The starting design was a 63-residue minibinder of two helices, modelled against an auxin-responsive protein from Musaceae, or possibly one domain of it.

Target sequence: MVSIRQIVQLKQVIRRWREQLSCKGLEVATAPAGYVPLCVGPERERFEVPVRFLKLPVFLELMKRAEEEYGFEQPGVLAIPCDPDFFRWVVDALRRNQASFGKLSFDELHDLFARH

Starting binder: MSEIRERARAYLFIMYFIARHRLARLADRIENEEFSEEEYEELLEEAISVLRRLRAIEEMLRQ

Backbone model:
């Protein structure tokens, strides 16, 4: 059974964690359940992307590029170094038909985008 | 070998990002909502589990 003391302790643990994030220069913004927030391109256009997309081949490449450019200890919302028009097209395509588009590589999707 | 390590690191980064966001959502709920004693117990267990996972992933990424 949870006591008032345990509730206070939980809130203190969470507050300490957030302070550690601020000391590392990280800011955390939230998105609805099942989604994560991302910023894309030099204008840092905000997107909310379904969590289920993050392990798809195109996102593996995008995440690799993000870590290479900015490191894993990025401040704030995760930044993706990608053309936002291409990114939007990819997300829209995945929402329409993940089965078909989800198996395509970054380069394959980029070729399709270039022809649309 | 280098390709395998790069792919594994990308998966760790994704897992780190997902876990960090999950904990941020949990923290927002704990600070802004009211819960029963049973619900707080579940939230405490989840928060500790996510924090442990975050620390483990951070250690792997720093190597």
């Amino acid at each position: 059974m949870v006591s008032i003391r345990q509730i206070v302790q939980l809130k203190q643990v969470i507050r300490r964690w957030r302070e550690q994030l601020s000391c590392k220069g990280l800011e955390v913004a939230t998105a609805p359940a099942g989604y994560v927030p991302l910023c894309v391109g030099p204008e840092r256009e905000r997107f909310e992307v379904p969590v289920r997309f993050l392990k798809l081949p195109v996102f593996l490449e995008l995440m690799k590029r993000a870590e290479e450019e900015y490191g894993f200890e990025q401040p704030g919302v995760l930044a993706i170094p990608c053309d936002p028009d291409f990114f939007r097209w990819v997300v829209d395509a995945l929402r329409r038909n993940q089965a078909s588009f989800g198996k395509l590589s970054f380069d394959e999707l980029h070729d399709l985008f270039a022809r649309h | 070998m280098s390709e395998i390590r790069e792919r594994a690191r990308a998966y760790l980064f994704i897992m780190y990002f997902i876990a960090r966001h999950r904990l941020a959502r949990l923290a927002d709920r704990i600070e802004n909502e009211e819960f029963s004693e049973e619900e707080y117990e579940e939230l405490l267990e989840e928060a500790i589990s996510v924090l442990r996972r975050l620390r483990a992933i951070e250690e792997m990424l720093r190597q």

The binder's first helix laid Phe13, Ile14, Phe17 and Ile18 across a hydrophobic target surface that included Leu54, Met63, Phe72 and Leu78. Further along, binder Arg20, His21 and Arg25 hydrogen-bonded to the backbone of target loops, while the second helix touched the target's N-terminal region and Phe72. Every statement about binding here came from a prediction of the interface, with structures and outcomes computed rather than measured.

## Mutant 1: position 17

The first swap in the binder was p.Phe17Trp, and its predicted effect was positive. Phenylalanine had rested against target Val36, Leu38 and Leu78. Tryptophan kept the Leu78 contact and exchanged the others for target Gln74 and Val77, suggesting that its broader ring covered this loop better. This mutant became the parent sequence, the best design so far and the basis for further swaps.

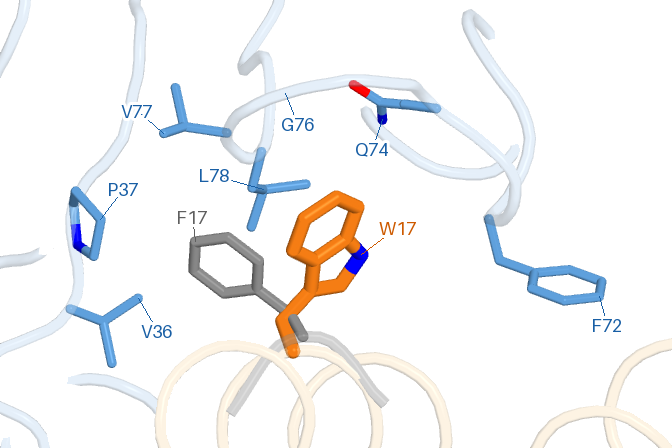
The p.Phe17Trp swap, with the old side chain in gray, the new one in orange and target residues, including Val36, Gln74, Val77 and Leu78, in blue. These views use one predicted model apiece and draw its polar contacts as dashes; a bond that most other predictions lack is treated as absent in the text.

## Mutant 2: position 14

With p.Ile14Arg, the modelled interface deteriorated sharply. Isoleucine had nestled among target Leu54, Lys55 and Met63. Arginine reached the same residues and even hydrogen-bonded to the backbone of the first two, but binder Tyr11 and Ile18 each lost some packing. Placing a charge in this largely nonpolar patch probably cost more than the new bonds repaid, and isoleucine stayed.

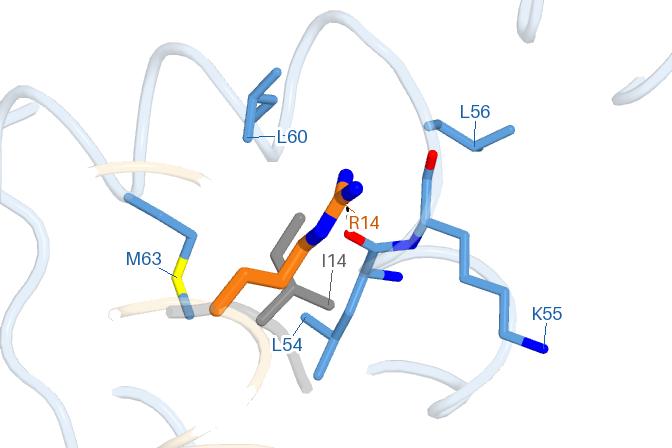
Binder p.Ile14Arg beside target Leu54, Lys55, Leu60 and Met63.

## Mutant 3: positions 9, 10 and 27

The mutant combining p.Arg9His, p.Ala10Leu and p.Ala27Val was predicted to bind better. Binder His9 replaced a salt bridge to target Glu67 with a hydrogen bond, and binder Leu10 settled against target Met63 and Lys64, where alanine had hardly reached the surface. Binder Val27 only grazed target Ile14 and Arg18. The added leucine packing was a plausible cause, although no swap was tested alone. All three were carried forward.

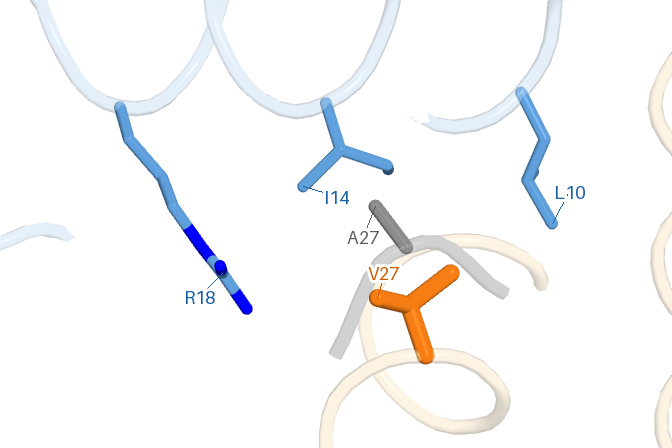
Binder p.Ala27Val near target Leu10, Ile14 and Arg18.

## Mutant 4: positions 10, 13 and 61

Together, p.Leu10Lys, p.Phe13Arg and p.Leu61Pro had a strongly negative predicted effect. The binder could not be placed reliably, so its new contacts were unknown. The old side chains had covered target Met63, Phe72 and their neighbours. Charges on that surface, or a proline disturbing the second helix, could have been responsible. The parent sequence was retained.

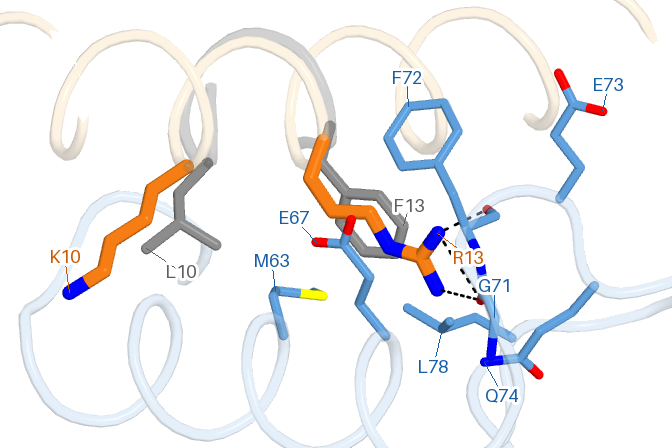
Binder p.Phe13Arg and p.Leu10Lys with target Met63, Glu67, Phe72 and Leu78.

## Mutant 5: positions 6, 20 and 58

After p.Glu6Pro, p.Arg20Lys and p.Glu58Asp, the design was predicted to bind worse. Proline removed a salt bridge to target Lys64. Lysine bonded to the backbone of target Gln74, whereas arginine's branched tip had also reached Gly76. Aspartate gave up packing against target Phe72 and lay near the like-charged Glu73. Any of these could have contributed, and none was kept.

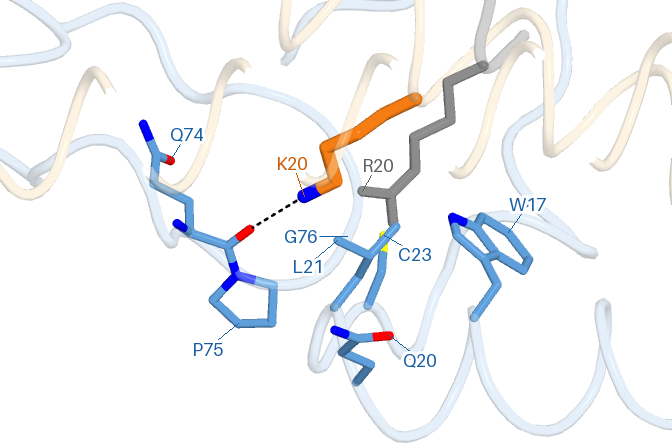
Binder p.Arg20Lys beside target Trp17, Gln74 and Gly76.

## Mutant 6: position 35

The predicted effect of p.Phe35Leu was neutral. This position lay in the loop joining the binder's helices, where neither side chain made lasting contact with the target. The parent sequence stayed as it was.

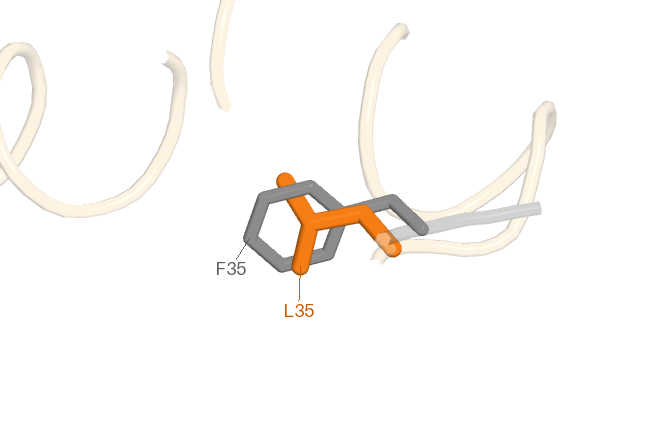
Binder p.Phe35Leu, with the old binder overlaid on the new pose and no target residue near enough to draw.

## Mutant 7: positions 17, 20 and 25

The swaps p.Trp17Leu, p.Arg20Phe and p.Arg25Thr made the modelled interface deteriorate greatly. Of tryptophan's partners, leucine retained only target Leu78. Phenylalanine leaned on target Gly76 but could not supply arginine's hydrogen bonds, and threonine kept the bond to target Ala31 while losing Thr30 and Ala33. A looser hold on both target loops probably explained the result, and the mutant was discarded.

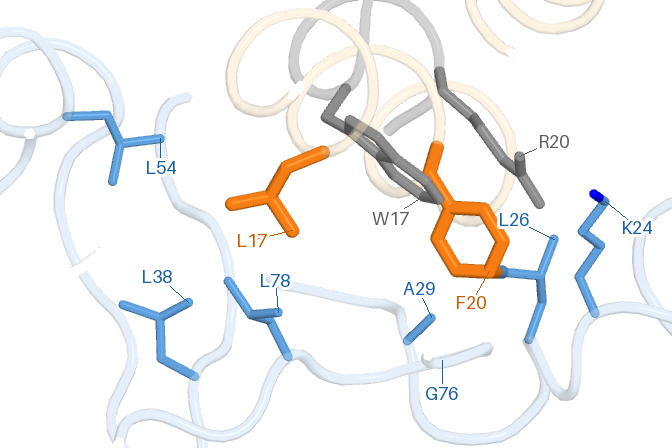
Binder p.Trp17Leu and p.Arg20Phe with target Leu38, Gly76 and Leu78.

## Mutant 8: position 25

On its own, p.Arg25Tyr had a negative predicted effect. Arginine had lain along target Thr30 and Ala33 and hydrogen-bonded to the Ala31 backbone, whereas tyrosine merely brushed this loop. A long, flexible donor apparently suited the site better than a rigid ring, so arginine remained.

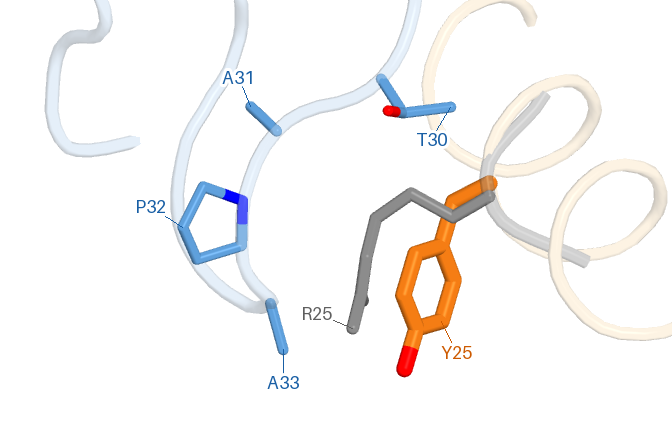
Binder p.Arg25Tyr beside target Thr30, Ala31, Pro32 and Ala33.

## Mutant 9: positions 24, 35 and 54

When p.Ala24Met, p.Phe35Leu and p.Leu54Ile were combined, the modelled interface improved. Alanine had scarcely touched the target, but methionine reached Ile14 and Trp17 on its N-terminal helix. Binder Ile54 also met target Trp17, and binder Leu44 and Leu51 gained packing nearby. Since the loop swap had been neutral alone, the benefit probably came from one or both helix swaps. All three entered the parent sequence.

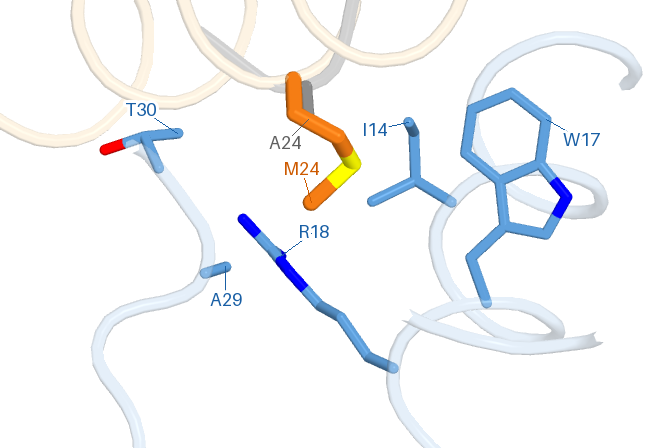
Binder p.Ala24Met with target Ile14, Trp17 and Thr30.

## Mutant 10: positions 9, 10 and 17

A mutant carrying p.His9Arg, p.Leu10Tyr and p.Trp17His was predicted to bind much worse. Arginine restored the salt bridge to target Glu67, and tyrosine added that residue to leucine's contacts. Histidine, however, held only target Leu78, where tryptophan had also covered Gln74, Gly76 and Val77. That loss was the likeliest cause, though it was not isolated. The swaps were dropped.

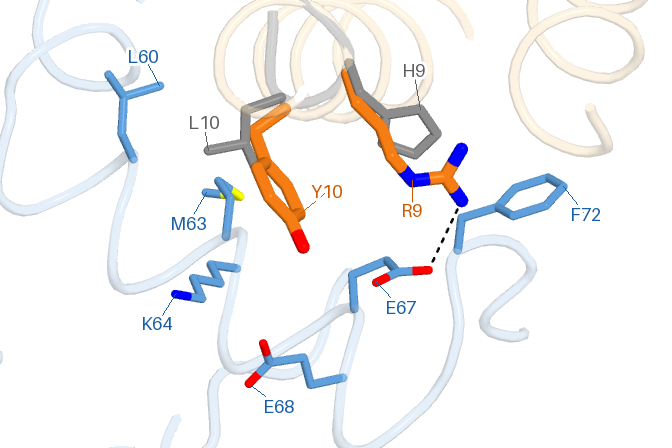
Binder p.Leu10Tyr and p.His9Arg near target Met63, Lys64 and Glu67.

## Mutant 11: position 11

The swap p.Tyr11Asp left predicted binding essentially unchanged. Tyrosine had rested on target Lys55 and Leu60, while aspartate only skimmed Lys55. The ring's contacts therefore seemed dispensable, a reminder that touching the target need not mean contributing much. The parent sequence kept tyrosine.

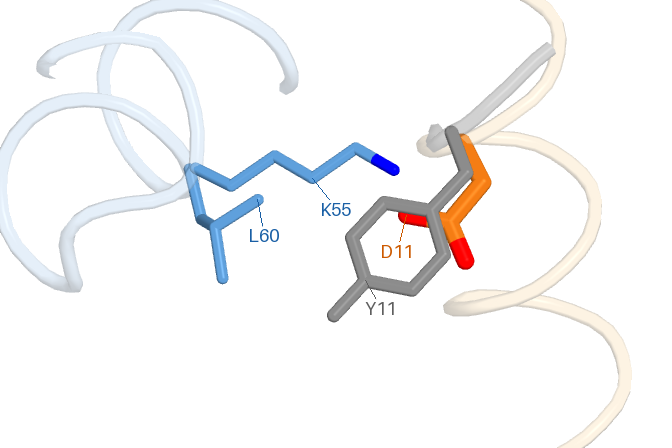
Binder p.Tyr11Asp beside target Lys55 and Leu60.

## Mutant 12: positions 18, 21 and 48

For p.Ile18Val, p.His21Ala and p.Ile48Val, the predicted effect was roughly neutral. Binder Val18 lost target Leu54, and binder Val48 lost target Leu10. Alanine surrendered histidine's packing and its backbone bonds to target Ala31 and Tyr35, touching Val36 instead. The contacts did not explain why these losses mattered so little. The mutant was not adopted.

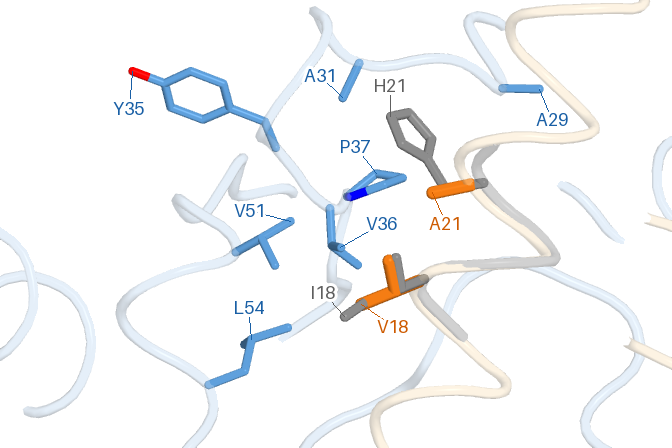
Binder p.His21Ala and p.Ile18Val with target Ala31, Tyr35, Val36, Val51 and Leu54.

## Mutant 13: positions 13, 20 and 54

With p.Phe13Trp, p.Arg20Leu and p.Ile54Leu, the modelled interface deteriorated severely. Tryptophan preserved most of phenylalanine's contacts but missed target Leu78. Binder Leu20 could not form the backbone bonds to target Gln74 and Gly76, and binder Leu54 let go of target Trp17. With losses at every site, blame could not be assigned to one swap, and the parent sequence stood.

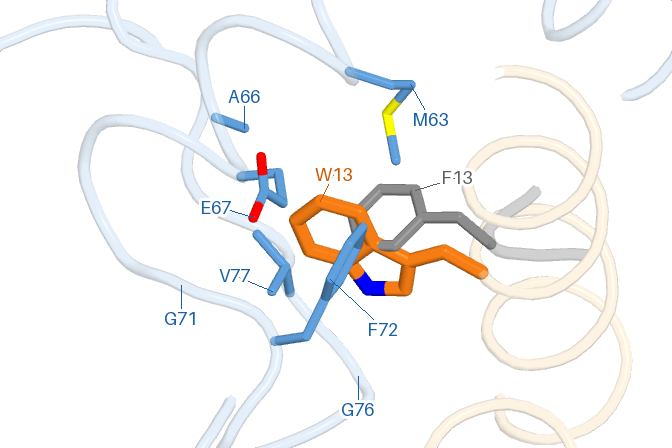
Binder p.Phe13Trp among target Met63, Ala66, Glu67 and Phe72.

## Mutant 14: positions 17, 23 and 52

The set p.Trp17Lys, p.Leu23Met and p.Arg52Glu had a large negative predicted effect. Lysine hydrogen-bonded to the backbone of target Phe72 and Gln74 but packed against Leu78 alone. Methionine kept target Trp17 while losing Leu10 and Ile14, and binder position 52 had little contact to lose. New hydrogen bonds apparently could not make up for the lost packing, and the set was rejected.

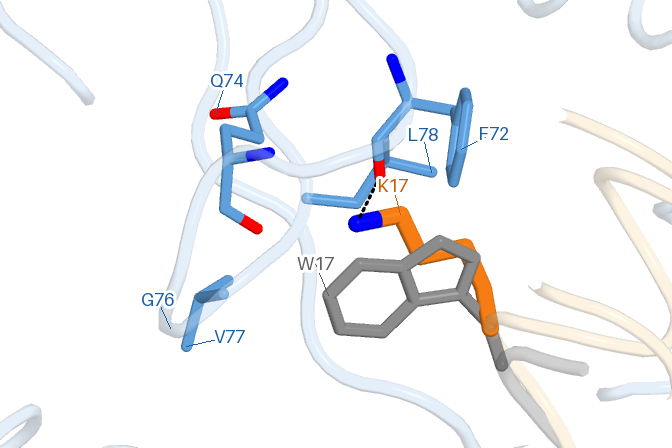
Binder p.Trp17Lys beside target Phe72, Gln74 and Leu78.

## Mutant 15: positions 24, 25 and 62

Introducing p.Met24Ile, p.Arg25Tyr and p.Arg62Lys gave a design predicted to bind far worse. Isoleucine preserved methionine's contacts, but tyrosine again made only glancing contact with target Thr30 and Ala31, which binder His21 also released. Lysine lost arginine's salt bridge to target Glu73 and its packing against Phe72. The tyrosine, already unfavorable alone, probably accounted for part of the decline. Nothing was carried forward.

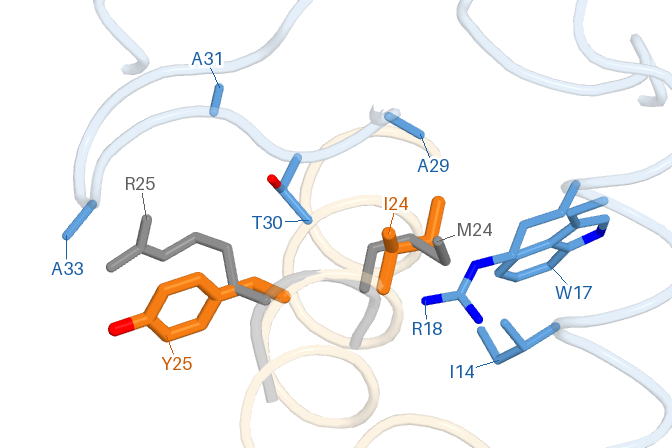
Binder p.Met24Ile and p.Arg25Tyr with target Ile14, Trp17, Thr30 and Ala31.

## Mutant 16: positions 24, 27 and 47

Under p.Met24Asp, p.Val27Ile and p.Ala47Trp, the modelled interface deteriorated steeply. Aspartate abandoned methionine's contacts with target Ile14 and Trp17. Binder Ile27 and Trp47 both met target Ile14, but binder positions 23 and 27 lost target Leu10. A short, charged residue probably suited this hydrophobic face poorly, although the added bulk could also have interfered. The parent sequence was kept.

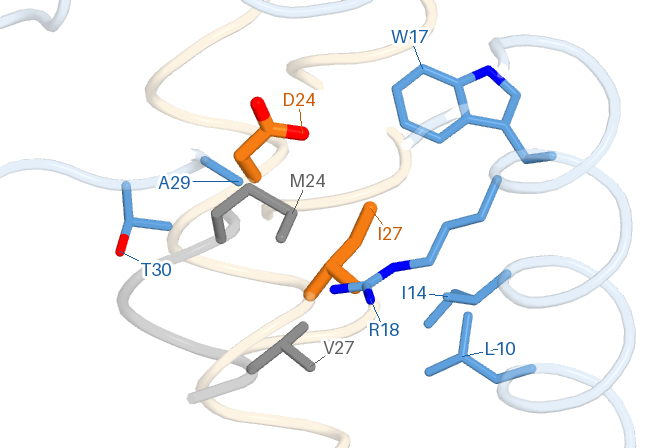
Binder p.Met24Asp and p.Val27Ile near target Leu10, Ile14 and Trp17.

## Mutant 17: positions 13, 14 and 17

The predicted effect of p.Phe13Val, p.Ile14Val and p.Trp17Phe was negative. Binder Val13 only grazed target Glu67, where phenylalanine had also spanned Met63, Ala66, Phe72 and Leu78. Binder Val14 kept isoleucine's partners, while binder Phe17 touched target Phe72 and Leu78 but lost Gln74, Gly76 and Val77. The smaller side chains probably left the surface underfilled, and they were not retained.

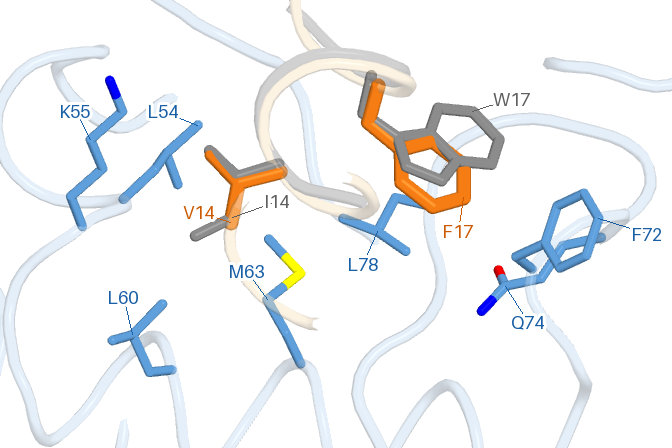
Binder p.Ile14Val and p.Trp17Phe with target Leu54, Met63, Phe72 and Leu78.

## The resulting design

The best design was mutant 9, which was predicted to bind far better than the start and had a confidently modelled interface. It carried p.Arg9His, p.Ala10Leu, p.Phe17Trp, p.Ala24Met, p.Ala27Val, p.Phe35Leu and p.Leu54Ile.

Final binder: MSEIRERAHLYLFIMYWIARHRLMRLVDRIENEELSEEEYEELLEEAISVLRRIRAIEEMLRQ

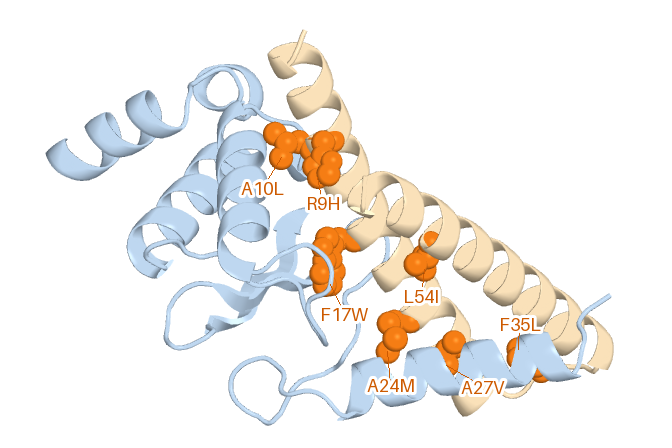
The final complex, with the target in pale blue, the binder in pale orange and side chains differing from the start as orange spheres.

The predictions favored a well-filled hydrophobic interface bordered by hydrogen bonds to the target's backbone. Single swaps in the binder gave the clearest evidence, supporting tryptophan at position 17 against the target loop from Gln74 to Leu78, a nonpolar residue at 14, and arginine at 25 beside target Ala31.

Combined swaps suggested further preferences with less certainty. These were binder Leu10 and Phe13 around target Met63, binder Arg20 for the loop backbone, and binder Arg62 beside target Glu73. The target's N-terminal helix appeared to favor nonpolar partners such as binder Leu23, Met24 and Ile54. Binder positions 11 and 35 tolerated the swaps tried, as did 18, 21 and 48 when shortened together.

The changes to avoid, according to the predictions, were putting charge into the hydrophobic contacts, shrinking the aromatic side chains at binder positions 13 and 17, and replacing the arginines at binder positions 20 and 25 that held the target's loops.